# Nanobody substitutions against a DUF1127 protein

The starting design is a nanobody that sits across helices and loops of a DUF1127 domain-containing protein from Rhodobacterales. All structures and outcomes are computed rather than measured, and each change in binding reflects how a prediction rates that variant's interface.

Target: MQTYDALPAPLRLWLGQAVLPWSPTSARRIWNTARARGLSENDALSMLSKAEAKTLSRDTFSTQIPRNF

Starting nanobody: EVQLLESGGGEVQPGGSLRLSCAASGFSISNYGMSWYRQAPGKQREWVSTIYSLGITAYAESVKGRFTISRDNAKNTLYLQMSSLRAEDTAVYYCAAARRRRGSDERYMYWGQGTLVTVKP

The predicted pose of the binder on its target:
Amino acid sequence: MQTYDALPAPLRLWLGQAVLPWSPTSARRIWNTARARGLSENDALSMLSKAEAKTLSRDTFSTQIPRNF
Amino acid sequence: EVQLLESGGGEVQPGGSLRLSCAASGFSISNYGMSWYRQAPGKQREWVSTIYSLGITAYAESVKGRFTISRDNAKNTLYLQMSSLRAEDTAVYYCAAARRRRGSDERYMYWGQGTLVTVKP
Repeated sequence: MQTYDALPAPLRLWLGQAVLPWSPTSARRIWNTARARGLSENDALSMLSKAEAKTLSRDTFSTQIPRNF
Repeated sequence: EVQLLESGGGEVQPGGSLRLSCAASGFSISNYGMSWYRQAPGKQREWVSTIYSLGITAYAESVKGRFTISRDNAKNTLYLQMSSLRAEDTAVYYCAAARRRRGSDERYMYWGQGTLVTVKP
């Protein structure tokens, strides 16, 4: 988890609010791929959000037990 | 005390519209990933839509183009505008808030009690 604090700030903010438990390493890979393609920071985050949506749409596991704070 | 209270559910005809609201207390929704889930009778809870604090939205394919997620940070309220409703949209709809525990893979997840949406055949 040491790589979390080293993430670009927009990615770190997105990762803190993501639905799925992304590792910083896996999130950084998608970010780096998008940025290497010349995509903006917002487009990179949209790419992450689309990847998350794809997984969430396929995932039929239950979240029936709510977590308390 | 953290609380999420959904409202706006009801009966509608196919093709109809409803707007769901989720009022949050005990925390500010501006700092959370806010989501809607739904659970139809006899089925597992499924993800519907998420809005992030940066304004990015995402939708399940089954609702894309028909549902719009939004929020009002000043009212601390999340919304789901549903249109072109179909029988398969009948479900209890739940509001959820997610935030990563700092420096960890663990996340806080808060859930509401749900509001029932019935699309009559």

Numbering is sequential along each chain, without an antibody scheme. The binder's CDR2 lies against helical target residues including L13, W14, Q17, L45 and S49, and CDR1 also reaches Q17. CDR3 meets target Y4 and the stretch from L15 to W22, while the framework touches target A53, L56, P66 and F69. Each trial alters the template, meaning the best design so far, and is compared with it.

1. What does R107M do in CDR3, where the arginine hydrogen-bonds to the backbone of target V19 and packs against L20? Result: The prediction is essentially unchanged, and the template stays. Methionine rests against target V19 and P21, so nonpolar contact may offset the lost bond.

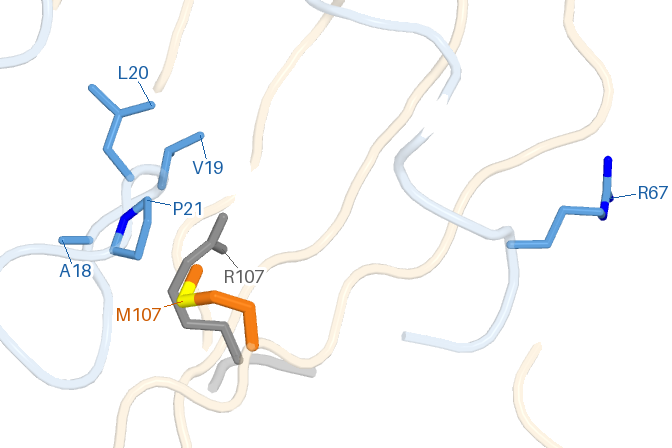
R107M near target V19, L20 and P21, with the old side chain gray, the new one orange and target residues blue. Only one of the repeated predictions is pictured each time, with dashes for its possible hydrogen bonds; the text goes by what most predictions agree on, which may be fewer bonds.

2. Binder R100, in CDR3, touches target Y4, L15 and G16 and hydrogen-bonds to the backbones of G16 and W22. How does R100K fare? Result: It comes out far ahead in the prediction and becomes the template. Lysine keeps only the Y4 and G16 contacts, and binder R107 loses its bond to V19, but binder D105 now meets target P21, W22 and S23. The slimmer side chain may let the loop settle more favorably.

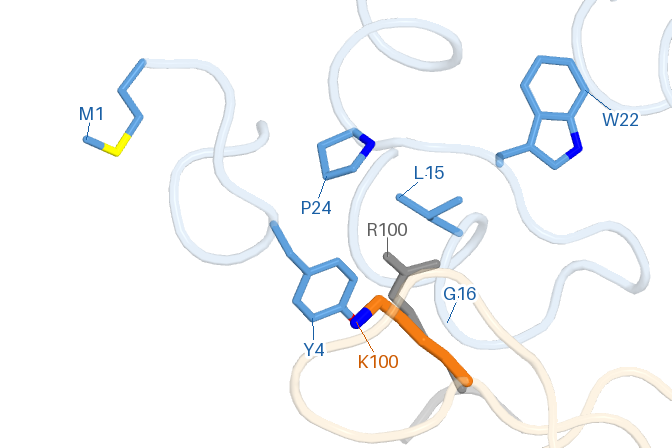
R100K beside target Y4, L15, G16 and W22.

3. In CDR2, Y52 lies against target W14 and S49 and hydrogen-bonds to E52. What follows from Y52F? Result: It is predicted to destabilize the complex greatly and is dropped. No reliable pose emerges. Phenylalanine lacks only the hydroxyl, which suggests that the bond to E52 matters.

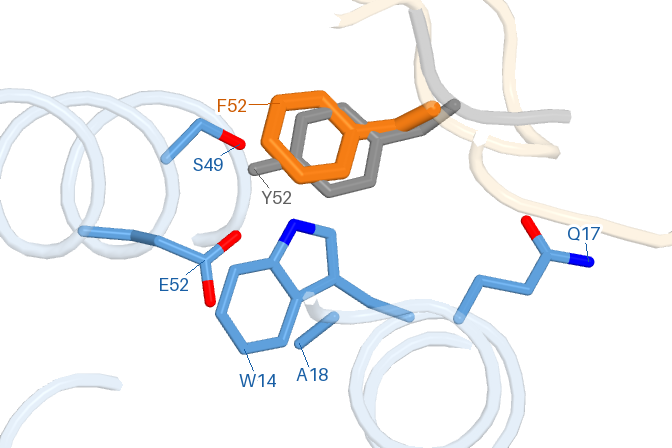
Y52F, overlaid on the template's pose, near target W14, S49 and E52.

4. What happens with D105G, at the CDR3 aspartate that touches target P21, W22 and S23? Result: The variant falls far behind in the prediction, so D105 stays. Glycine makes no lasting target contact, and its flexibility may also loosen the loop.

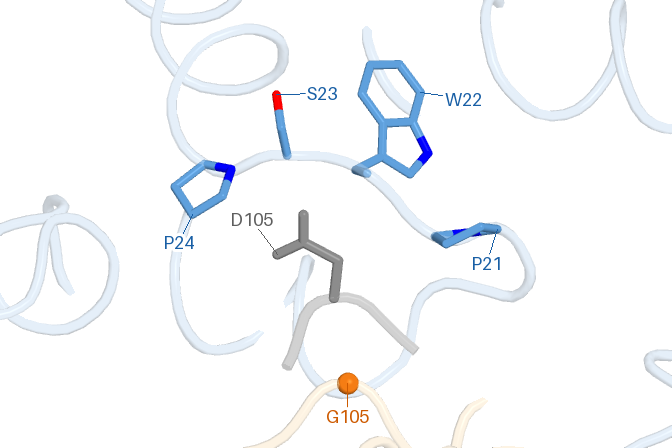
D105G beside target P21, W22 and S23.

5. Binder L54 in CDR2 touches target L13. In CDR3, M109 touches target R67, and Y108 has no consistent partner. How do L54F, Y108E and M109W perform together? Result: They are predicted to stabilize the complex, and all enter the template. F54 spans target P10, L13 and L45, and W109 covers V19, I65 and P66. E108 has no consistent partner either, and binder D105 loses S23. The larger rings plausibly bury more nonpolar surface, though no substitution can be credited alone.

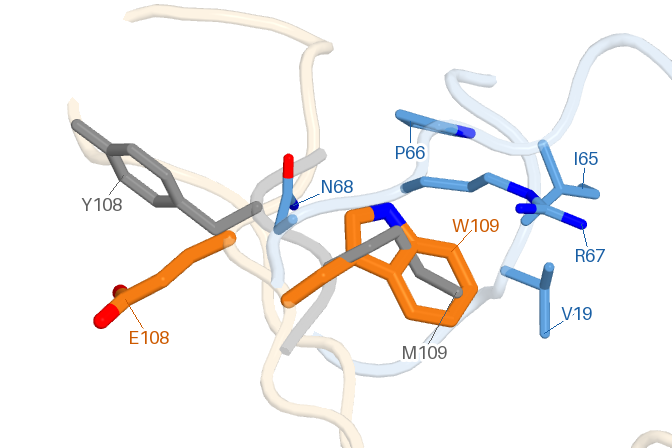
M109W and Y108E with target V19, I65, P66 and R67.

6. What is the effect of Y32H, at a CDR1 tyrosine that only grazes target Q17? Result: The variant comes out about level in the prediction and is not adopted. Histidine grazes Q17 too, suggesting that neither ring contributes much.

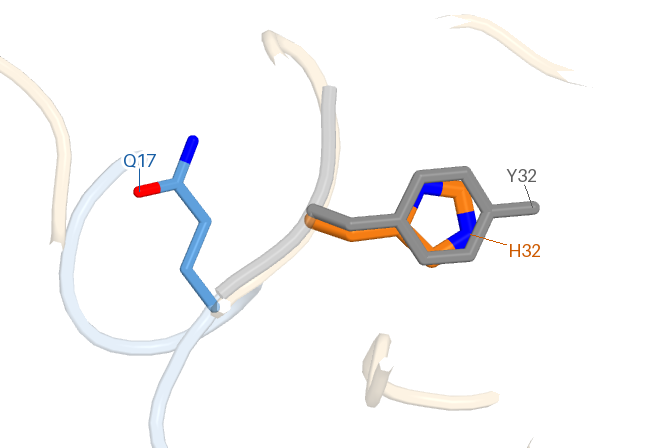
Y32H near target Q17.

7. Binder I56, in CDR2, leans on target L45. What does I56E do? Result: It is predicted to destabilize the complex severely, and I56 is retained. Glutamate leaves L45, hydrogen-bonds to target S46 and touches S49, while binder F54 gains target W14. These contacts probably cannot repay the cost of replacing hydrophobic packing with a charge.

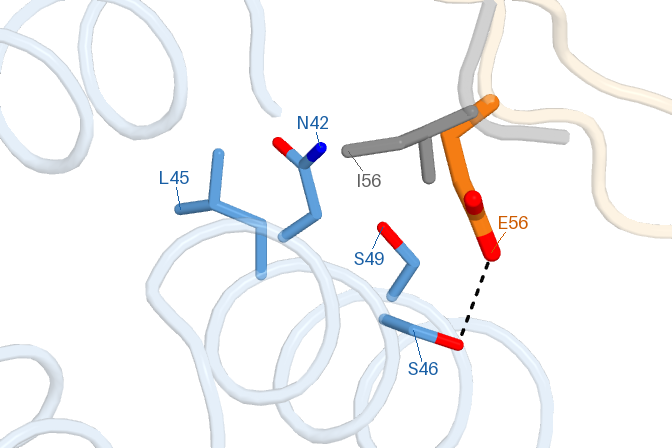
I56E beside target L45, S46 and S49.

8. Binder G33 in CDR1 skims target Q17, F54 covers target P10, L13 and L45, and W109 covers target V19, I65 and P66. What comes of G33T, F54L and W109N? Result: The combination lands far behind in the prediction and is set aside. It cannot be placed with confidence. Lost aromatic packing and crowding at position 33 are both possible causes.

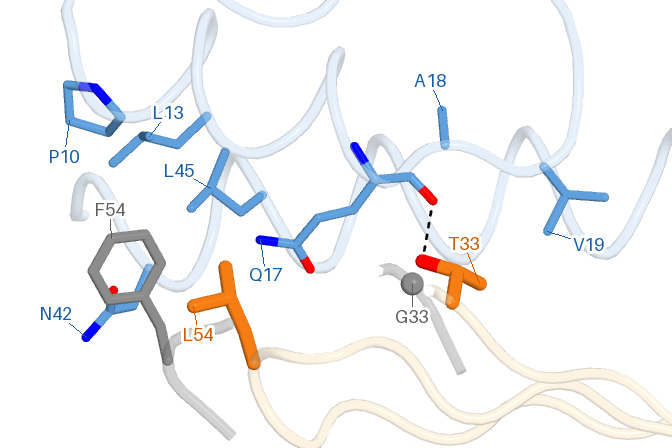
F54L and G33T with target P10, L13, Q17 and L45.

9. How does S35Y fare, at a CDR1 serine in faint contact with target V19? Result: It is predicted to destabilize the complex greatly, so serine stays. Tyrosine packs against V19 and bonds to the Q17 backbone, and binder Y52 and F54 gain contacts. However, hydrogen bonds from binder S30 to target Q17 and from binder R107 to target L15 disappear. The contacts alone do not explain so large a drop, though the bulky ring may strain the fit.

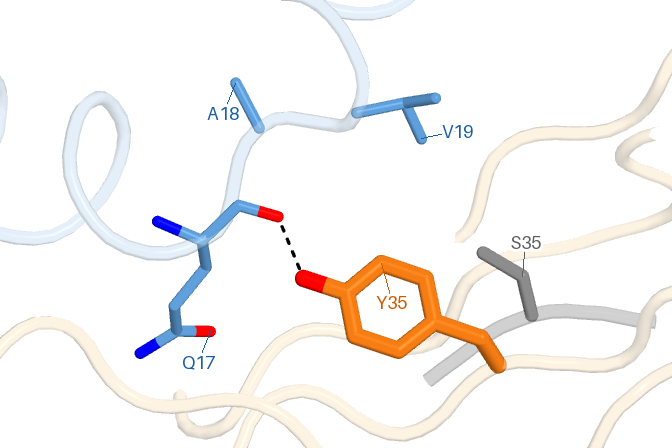
S35Y beside target Q17, A18 and V19.

10. Binder Y32 and CDR3 residue R99 lightly brush target Q17 and G16, respectively, while Y52 engages target W14, S49 and E52. What do Y32R, Y52L and R99P do together? Result: They come out far behind in the prediction, leaving the template as it is. The pose is too uncertain to read. Losing the Y52 hydroxyl would fit trial 3, but the added charge or the rigid proline could also contribute.

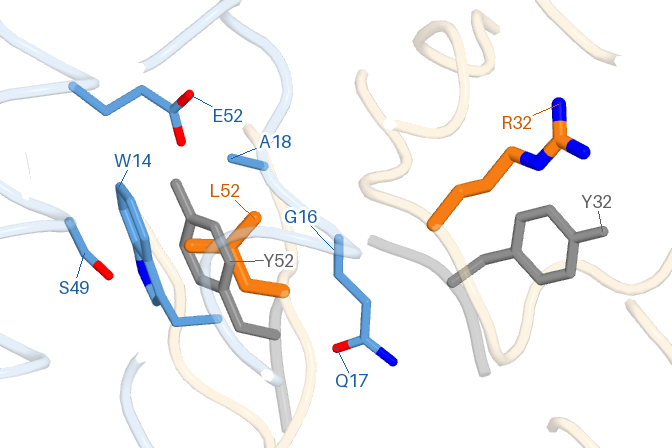
Y52L and Y32R with target W14, Q17, S49 and E52.

11. In the current template, binder R107 hydrogen-bonds to the backbones of target L15, A18 and L20. What does R107Y change? Result: It is predicted to destabilize the complex sharply and is discarded. Tyrosine bonds only to L20 and touches P21, while binder K100 loses target Y4 and binder D105 loses P21. A rigid ring may displace its neighbors. Flexible methionine is tolerated in trial 1, but in a template where arginine has less bonding to lose.

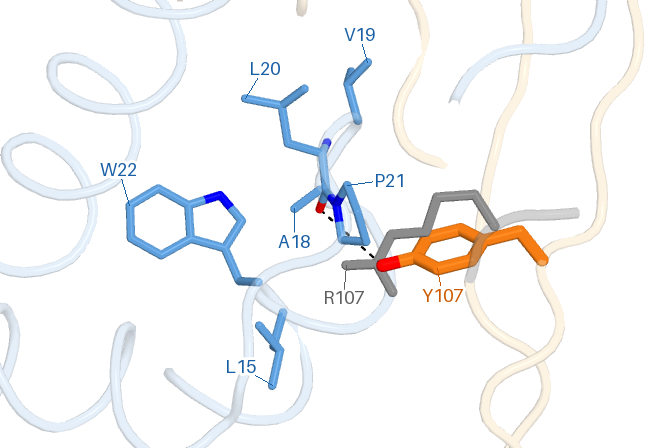
R107Y beside target L15, A18, L20 and P21.

12. Binder G33 skims target Q17, K100 holds target Y4 and G16, and D105 touches target P21. How do G33R, K100S and D105I fare? Result: The prediction puts them far behind, and none is kept. No dependable pose is found. Arginine may crowd the glycine's site, or CDR3 may lose support, but these effects cannot be separated.

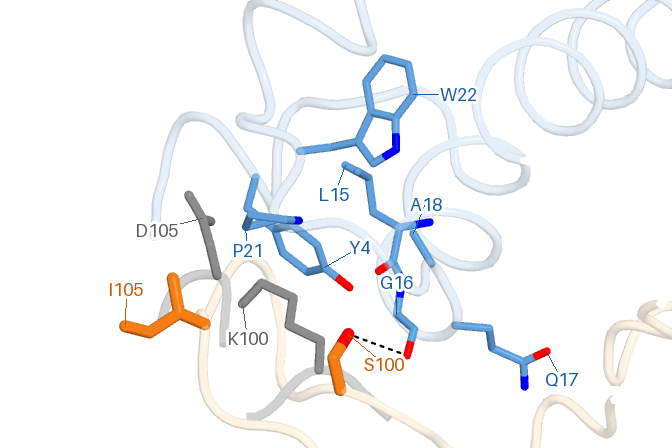
K100S and D105I with target Y4, G16 and P21.

13. What does A98Q do, at a CDR3 alanine that scarcely reaches target G16 and Q17? Result: It is predicted to stabilize the complex and joins the template. Glutamine hydrogen-bonds to the Q17 backbone and packs against V19, although binder S30 loses its bond to Q17. The longer side chain appears to bridge a gap and supply a partner for exposed backbone.

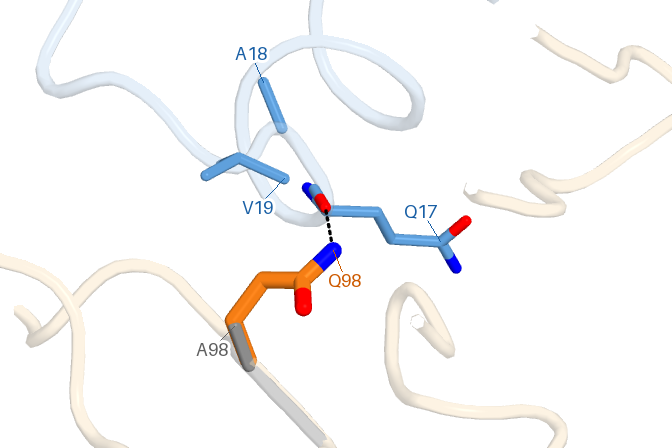
A98Q beside target Q17, A18 and V19.

14. Binder Y32 grazes target Q17, and Y52 touches target W14, Q17 and S49 while bonding to E52. Binder R107 bonds to the L15 and A18 backbones and touches V19. What follows from Y32F, Y52W and R107N? Result: The set comes out far behind in the prediction and is dropped. F32 still grazes Q17, and W52 keeps the packing but bonds to the Q17 backbone instead of E52. N107 bonds only to the V19 backbone, while binder K100 trades Y4 for bonds to the A18 and L20 backbones. Losing the E52 bond or arginine's reach may be responsible.

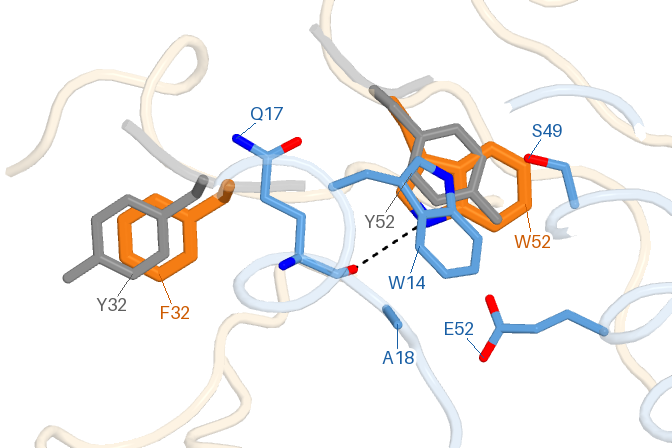
Y52W and Y32F with target W14, Q17, S49 and E52.

15. Binder N31, in CDR1, now makes only glancing contact with target Q17. What is the effect of N31A? Result: It is roughly neutral in the prediction, and the template stands. Alanine sits just as lightly against Q17, so the amide seems dispensable.

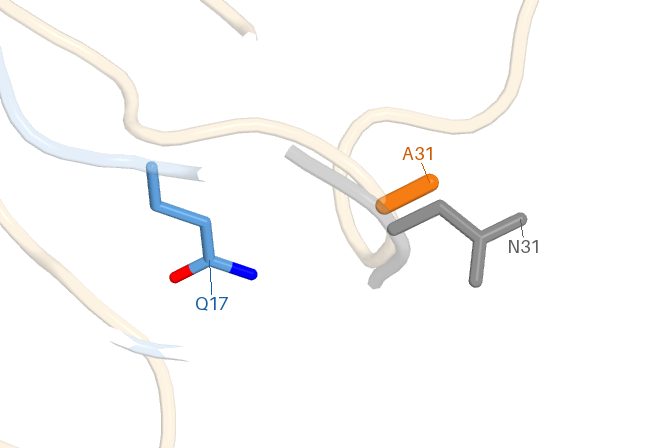
N31A near target Q17.

16. Binder F54 covers target P10, L13 and L45, Q98 engages target Q17 and V19, and K100 holds target Y4 and G16. What do F54L, Q98A and K100R do together? Result: They are predicted to destabilize the complex and are not adopted. L54 reaches only L13, A98 loses the hydrogen bond and V19 packing, and R100 keeps lysine's contacts. Other contacts shift both ways. Thinner packing is a plausible cause, though trial 2 suggests that arginine also carries a cost.

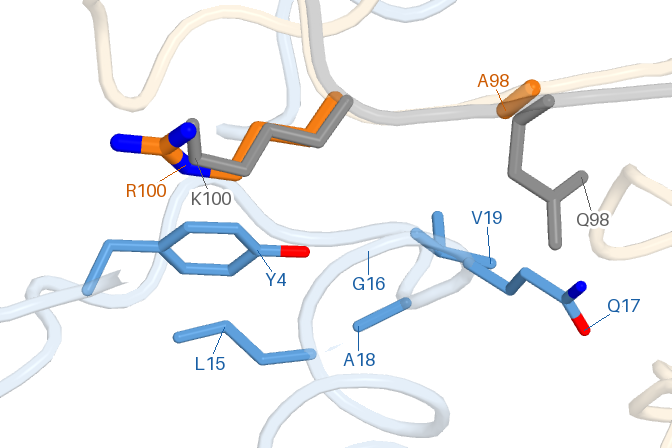
K100R and Q98A with target Y4, G16, Q17 and V19.

The best design overall is the template from trial 13, carrying L54F, A98Q, R100K, Y108E and M109W. It comes out far ahead of the start in the prediction, with a confidently modelled interface.

Final nanobody: EVQLLESGGGEVQPGGSLRLSCAASGFSISNYGMSWYRQAPGKQREWVSTIYSFGITAYAESVKGRFTISRDNAKNTLYLQMSSLRAEDTAVYYCAAQRKRRGSDEREWYWGQGTLVTVKP

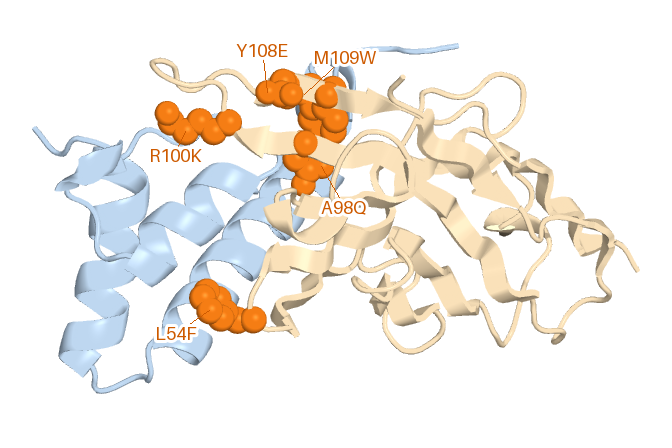
The final complex, with the target pale blue, the binder pale orange and side chains that differ from the start as orange spheres.

Against this target, the predictions favor hydrogen bonds to the backbone from L15 to A18, flanked by nonpolar packing. In the binder's CDR2, they favor tyrosine at 52, whose hydroxyl reaches target E52, and a hydrophobic residue at 56 against target L45. In CDR3, they favor glutamine at 98, lysine over arginine at 100, aspartate at 105 against target P21 and, in the later templates, arginine at 107. Aromatic F54 and W109 cover nonpolar patches, though their support comes only from combined substitutions, and framework W47 and W111 add further packing. Binder positions 31 and 32 tolerate alanine and histidine, respectively. The predictions argue against removing the hydroxyl at 52, or placing glutamate at 56, glycine at 105, or tyrosine at 35 or 107.